# Mutating a nanobody against a HicB-like antitoxin

The target was the HicB-like antitoxin of toxin-antitoxin system domain-containing protein from Magnetospirillum.

Target sequence: MERSYFAVVEASASGDIGVWFPDFSGCVTAGGSYSEALLNAREALQFHVDGMVEDGEAIPEPTPFENLPADRGHLAVALVSVSLQSRSKRINITMDEALLALIEARTNNVSGFLAEAARDRLASLR

Starting nanobody, numbered sequentially rather than by an antibody scheme: QVQLVESGGGLVQAGGSLRLSCAASGSISNYYSMGWYRQAPGKQRELVAAISKGGYIYYADSVKGRFTLSRDNAKNTVYLQMNSLKPEDTAVYYCNVQSRRSYWGQGTQVTVSS

In silico complex, binder last:
Amino acid sequence: MERSYFAVVEASASGDIGVWFPDFSGCVTAGGSYSEALLNAREALQFHVDGMVEDGEAIPEPTPFENLPADRGHLAVALVSVSLQSRSKRINITMDEALLALIEARTNNVSGFLAEAARDRLASLR
Amino acid sequence: QVQLVESGGGLVQAGGSLRLSCAASGSISNYYSMGWYRQAPGKQRELVAAISKGGYIYYADSVKGRFTLSRDNAKNTVYLQMNSLKPEDTAVYYCNVQSRRSYWGQGTQVTVSS
Repeated sequence: MERSYFAVVEASASGDIGVWFPDFSGCVTAGGSYSEALLNAREALQFHVDGMVEDGEAIPEPTPFENLPADRGHLAVALVSVSLQSRSKRINITMDEALLALIEARTNNVSGFLAEAARDRLASLR
Repeated sequence: QVQLVESGGGLVQAGGSLRLSCAASGSISNYYSMGWYRQAPGKQRELVAAISKGGYIYYADSVKGRFTLSRDNAKNTVYLQMNSLKPEDTAVYYCNVQSRRSYWGQGTQVTVSS
């Protein structure tokens, strides 16, 4: 599963190009050029998110462009994608047959459907 | 495996200064940021400042211009120079290193009296 987050690109005091993510405190990087900074940002975001998943931390929903912090004179805003790599674990469950039939009528991937439903339910409990 | 030890906290009057240190033991190659977070009682932990491997420093708006983050690569140490301290800066300050794992120190108390 992939998600995309906005990165803020700004000039660094050292002359490099700095990048930070409004959705991820402490996820910062830099590069000697615009392209290098964005490539480093992709890698830093992936490592940051992988660490959050490993630690069991909730991954924030992407902030839409219109809700980003006010422009502080930064160079650009870029969209950076990250993979939410799942480490699937096989489990055995019991489920009502009629409910399972309804699910199977909508998808060939029952496990994926259930995982999405569980994520939606967890999000609603906030 | 990385262990982080903070020092330099304490009690100081408003308008005063403190310098926090965070020494990392073990290898910190492949990290992407090092920095400081703080948590006041009953509040969520918040980022104060972070430095990327390449030297870019992000400051929270509430501390920009008053706090200075620096790094000594030879000693695997980051410093937070805190000037013009205010009572609202009172919190436990935590050192953090971000790599494939997030490493945290035990925290050091900073108390700013009016």

All structures and effects on binding described here were computed predictions, not laboratory measurements.

## CDR1, CDR2 and the target's strands

Relative to the starting design, S33R with Y58F made the nanobody a poorer predicted binder. In CDR1, S33 had hydrogen-bonded to the backbone of target G26, while Y58 in CDR2 had rested on target W20. The variant had no reliable pose, so contacts could not explain the loss, and it was dropped.

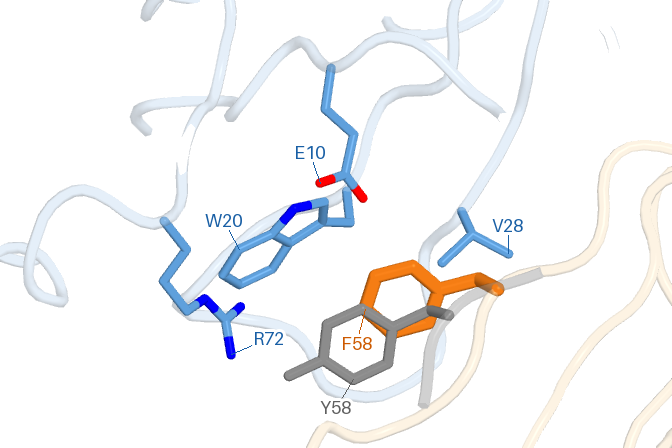
Y58F, with the old side chain gray, the new one orange, and target E10, W20, V28 and R72 blue. In every panel, a dashed line is a polar contact in that particular model; a bond that most other predictions lack is treated as absent in the text.

Predicted affinity following S52L with Y58W fell sharply from that of the starting design. S52 had sat against target V28 and T29, and Y58 against target W20. Two larger side chains may have crowded these strands, though no dependable pose emerged to show it.

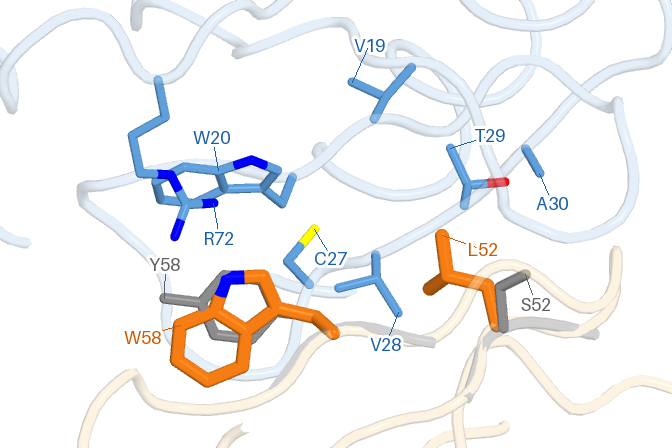
S52L and Y58W laid onto the earlier pose, near target W20, V28, T29 and R72.

In the G54Q/Y56F variant, modelled recognition of the target was greatly improved. G54 had only grazed target D16, whereas glutamine reached target T29 and the A30 backbone with hydrogen bonds and lay against A30. F56 gave up tyrosine's hydrogen bond to target E10, still covered target E10, S12, G18 and V28, and exchanged A30 for W20. The new hydrogen bonds were a plausible cause, but neither mutation was tested alone. This became the working design.

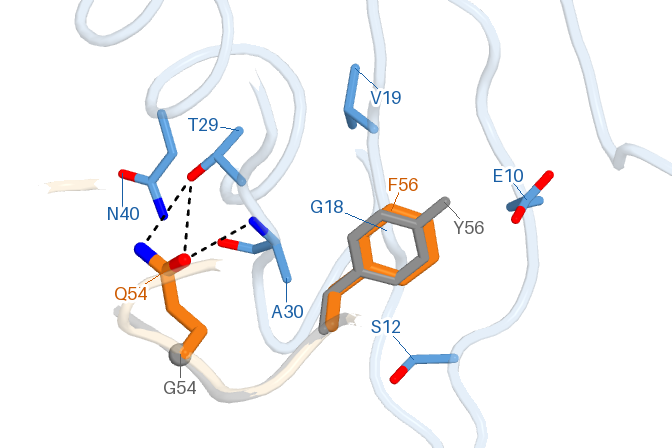
G54Q and Y56F with target E10, S12, G18, T29 and A30.

## CDR3 and the target's S25–G26 loop

Q98R came out as probably tighter than the working design in the prediction. Glutamine had scarcely reached target S25, G26 and H48. Arginine hydrogen-bonded to the S25 backbone and packed against the other two, suggesting that its extra length closed a gap. This single mutation was carried forward.

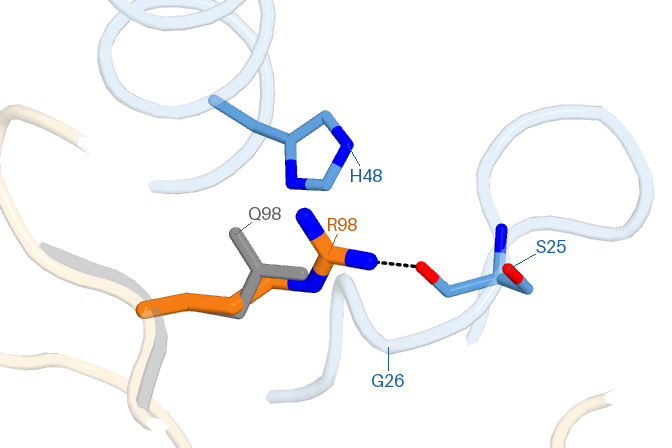
Q98R with target S25, G26 and H48, the old binder laid onto the new pose.

## Around target V28, T29 and A30

Q54L with Y58S was worth a look, because it severely impaired predicted binding. Leucine touched target A30 and G31 but could not replace glutamine's hydrogen bonds. Y58, by then packed against target W20 and R72 and hydrogen-bonded to the latter, became a serine that hardly reached the surface. Binder Y37 also lost its hold on the target's S25–G26 loop. Either mutation could have done the damage.

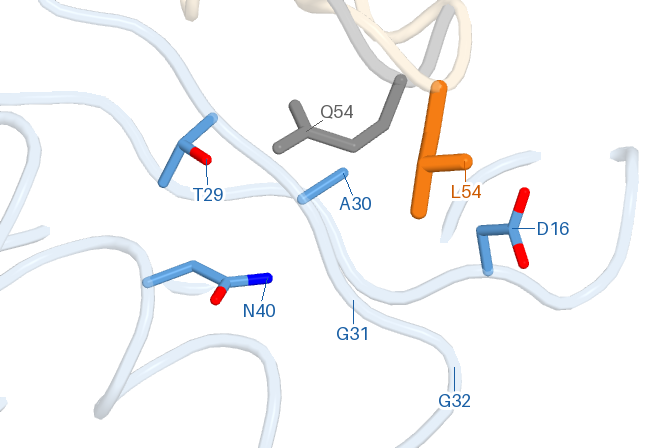
Q54L with target T29, A30 and G31.

The computed binding verdict on S52V with S99Y was much worse, with no trustworthy pose. S99 had only brushed target F47, while S52 had lain directly on target V28 and T29. This second failure with a larger residue at 52 hinted at limited room, although the new tyrosine could also have interfered.

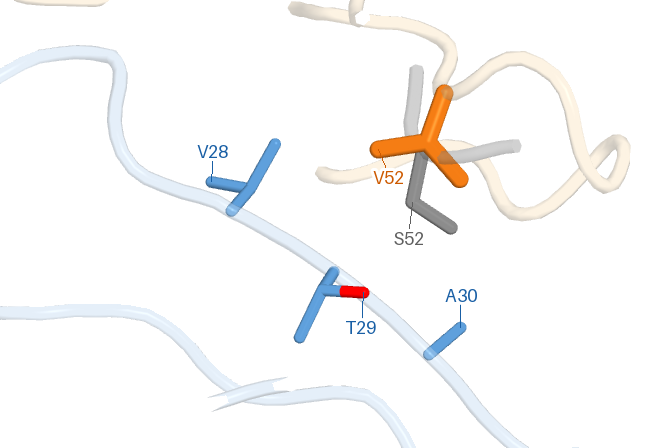
S52V with target V28, T29 and A30.

Relative to the working design, S33N with Y58V gave an equivalent predicted binder and was not kept. Asparagine retained the hydrogen bond to the target G26 backbone and added one to the V28 backbone. Valine lost target R72 but packed against W20 and V28, so position 58 apparently did not require a ring in this pairing.

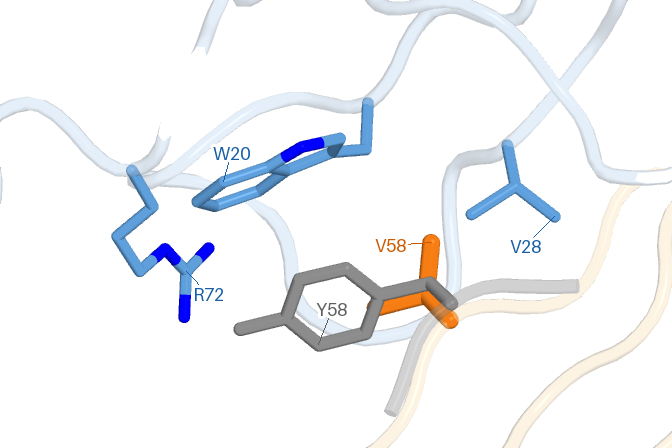
Y58V with target W20, V28 and R72.

Expected affinity following Q54E with R98T decreased from that of the working design. Glutamate reproduced glutamine's contacts with target T29 and A30. Threonine, however, lost the bond to the target S25 backbone and only skimmed G26 and H48. That fitted the earlier benefit of arginine's reach, though a cost from the new charge at 54 could not be excluded.

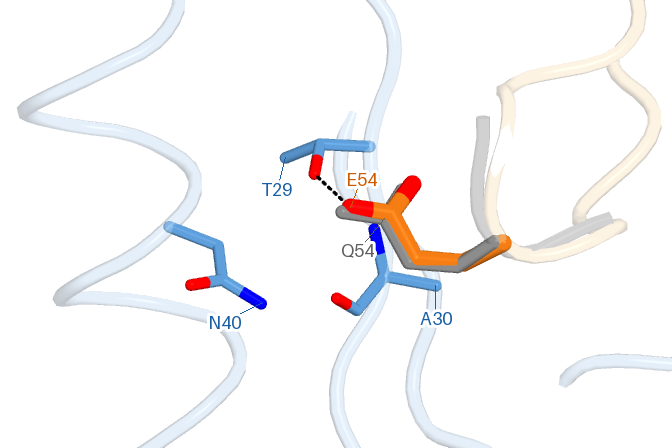
Q54E with target T29, A30 and N40.

## The helix carrying target F47

In the Y32T variant, predicted recognition was about equal to that of the working design. Tyrosine had contacted target C27, F47 and H48, with a hydrogen bond to H48, and threonine kept only F47. Meanwhile, binder R98 traded its bond to target S25 for a salt bridge with target E57. The ring seemed dispensable, but the mutation was not adopted.

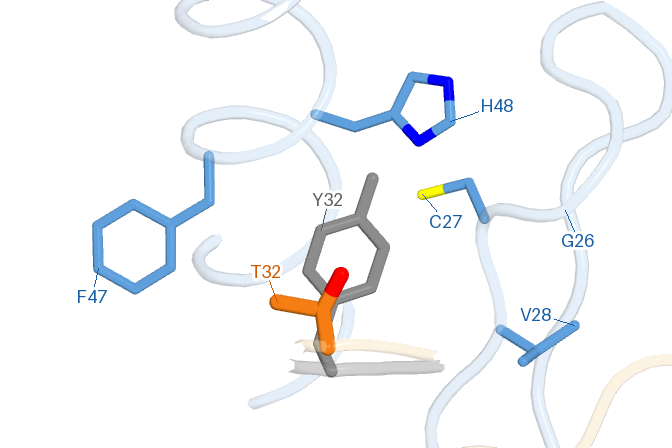
Y32T with target C27, F47 and H48.

F56Y with R100W was modelled as probably indistinguishable from the working design. The restored hydroxyl hydrogen-bonded to target E10 again. Tryptophan kept R100's contacts with target F47 and R119 and added target E54 and E116. The extra contacts brought no net gain, so F56 and R100 stayed.

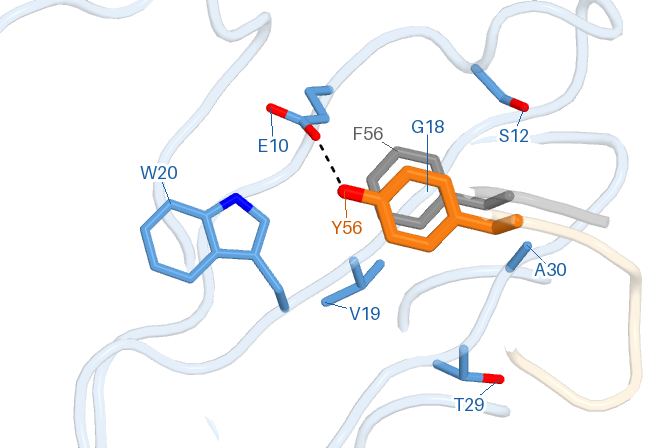
F56Y with target E10, S12, G18, W20 and A30.

## The strand face and its neighbouring loop

S33A with S52L deserved attention because it badly impaired predicted binding, leaving no credible pose. Alanine removed the hydroxyl that had bonded to the target G26 backbone, and leucine again added bulk where serine had met target V28 and T29. Crowding at 52 was a recurring suspect, although never isolated.

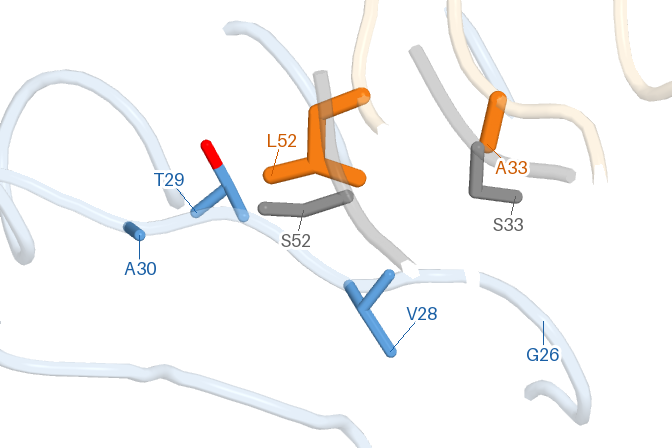
S33A and S52L with target G26, V28, T29 and A30.

For S29K with F56I, the verdict was far weaker predicted binding and no settled pose. Binder S29 had made no consistent contact, whereas F56 had spread across target E10, S12, G18, W20 and V28. Losing the ring seemed the likelier cause, since a flat ring can lie over a glycine in a strand more closely than a branched side chain can.

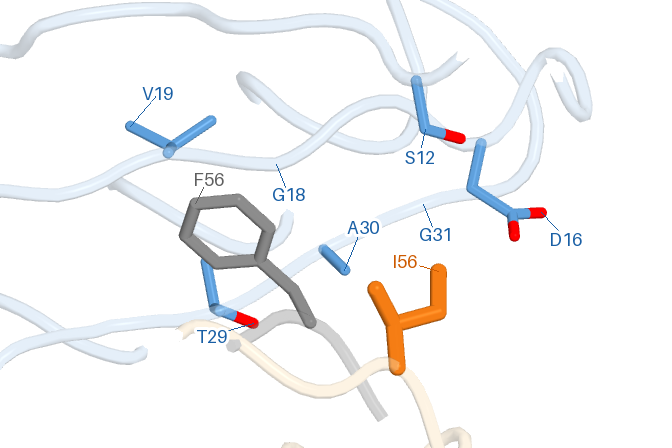
F56I with target S12, G18, T29 and A30.

Compared with the working design, Y32M with F56L made a far poorer predicted binder, again without a reliable pose. It removed the rings facing target F47 and H48 and the patch around target G18. Because position 32 had tolerated threonine, the result pointed to a need for an aromatic residue at 56.

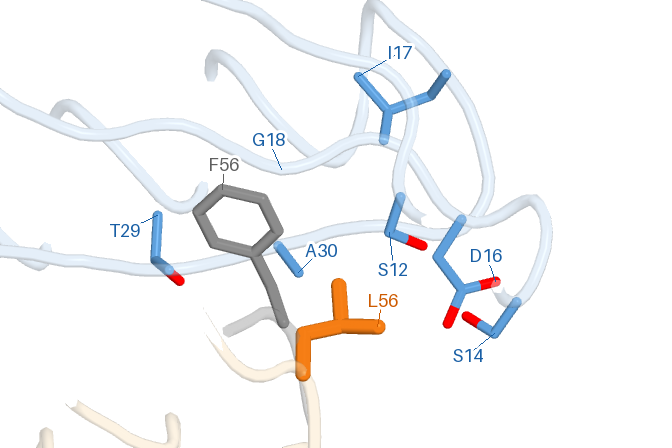
F56L with target S12, G18, T29 and A30.

Computed affinity following S33Q with Y58W was maintained, and the working design stood. Glutamine bonded to the backbone of target V28 as well as G26, while tryptophan kept target W20 but lost R72. Tolerance of Y58W here cast more suspicion on S52L in their earlier pairing.

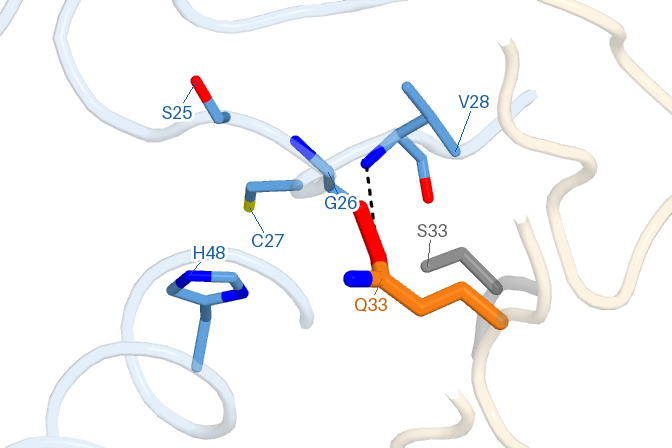
S33Q with target G26, C27 and V28.

In the S33A/Q54T variant, modelled recognition was much poorer than in the working design. Alanine lost the hydrogen bond to target G26, and threonine, apparently too short, lost those to target T29 and A30. Binder Y37 and R98 also lost their bonds to the target's S25–G26 loop, suggesting that the loosening spread beyond the mutated sites.

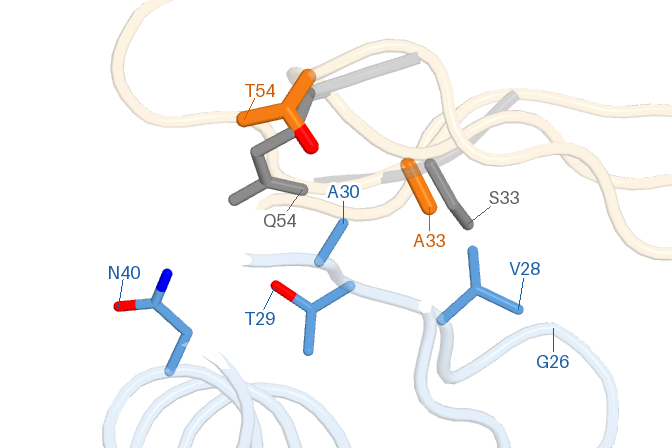
S33A and Q54T with target G26, V28, T29 and A30.

## CDR1 between the target's helix and loop

Y32R with S52A registered as probably tighter than the working design in the prediction. Arginine gave up target C27 and H48, stayed against F47 and formed a salt bridge with E43 on this acidic helix. Alanine kept serine's packing against target V28 and T29 without adding bulk. Binder R100 gained contact with target E54, while binder Q54 lost its bond to the target A30 backbone. Either mutation might have supplied the gain, and both were carried forward.

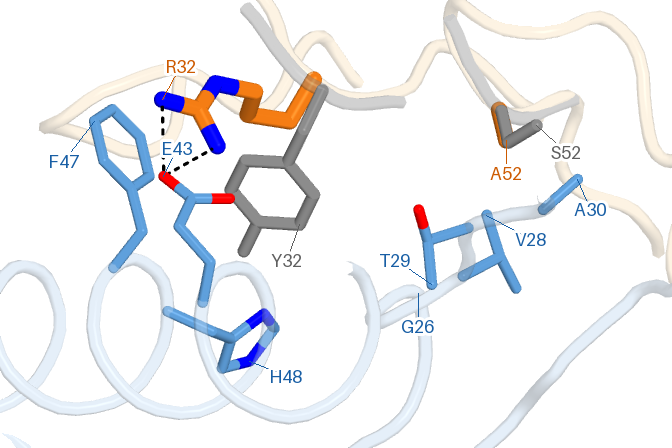
Y32R and S52A with target V28, T29, E43, F47 and H48.

N30S with S33T was informative because it left predicted binding essentially unmoved. Binder N30 had only a glancing contact with target F47, and serine made no lasting one. T33 preserved the bond to the target G26 backbone and added packing against V28, without evident benefit. Neither mutation was kept.

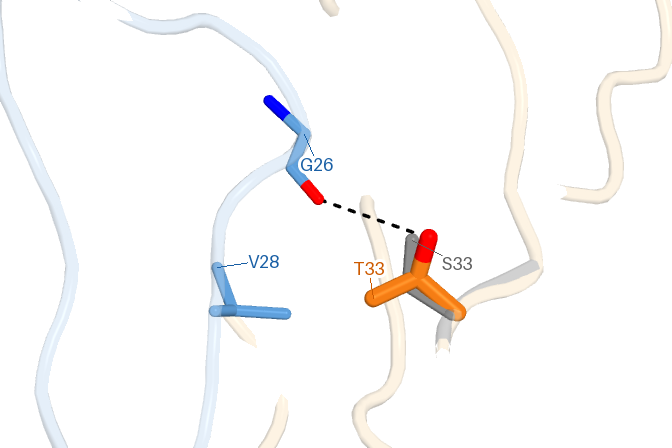
S33T with target G26 and V28.

## The whole interface

The best design carried Y32R, S52A, G54Q, Y56F and Q98R. It had a confidently modelled interface and was predicted to bind far better than the starting nanobody.

Final sequence: QVQLVESGGGLVQAGGSLRLSCAASGSISNYRSMGWYRQAPGKQRELVAAIAKQGFIYYADSVKGRFTLSRDNAKNTVYLQMNSLKPEDTAVYYCNVRSRRSYWGQGTQVTVSS

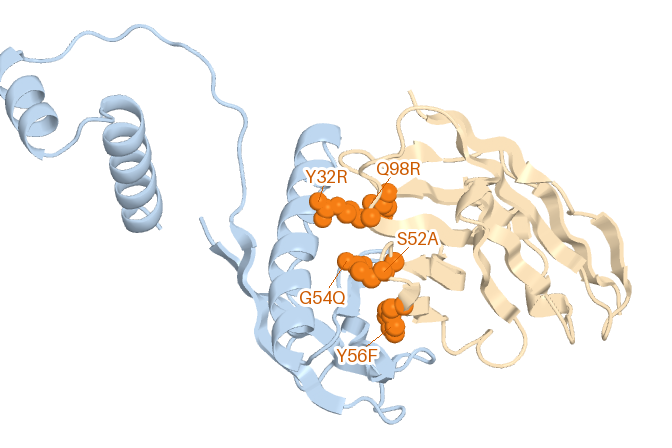
The final complex, with the target pale blue, the binder pale orange and side chains that differ from the start as orange spheres.

On the target's strands, the predictions favored a binder with an aromatic residue at 56 (F or Y), a small one at 52 (A or S), and glutamine at 54 to hydrogen-bond with target T29. Binder position 58 accepted Y, V or W against target W20, the last two alongside mutations at 33.

At the target's S25–G26 loop, they favored a neutral hydrogen-bond donor at binder position 33 (S, T, N or Q). Along the helix, they favored arginine at binder position 98, reaching target H48, which was the only gain traced to a single mutation. Binder R32, R100 and R101 finished in salt bridges with target E43, E54 and D55, respectively. The unmutated framework also took part, with Y37 and L47 against target S25 and D61 paired with target R72.

The predictions argued against L or V at binder position 52, I or L at 56, L or T at 54, A or R at 33, S at 58 and T at 98. Each appeared only in double mutants, so these cautions remained inferences.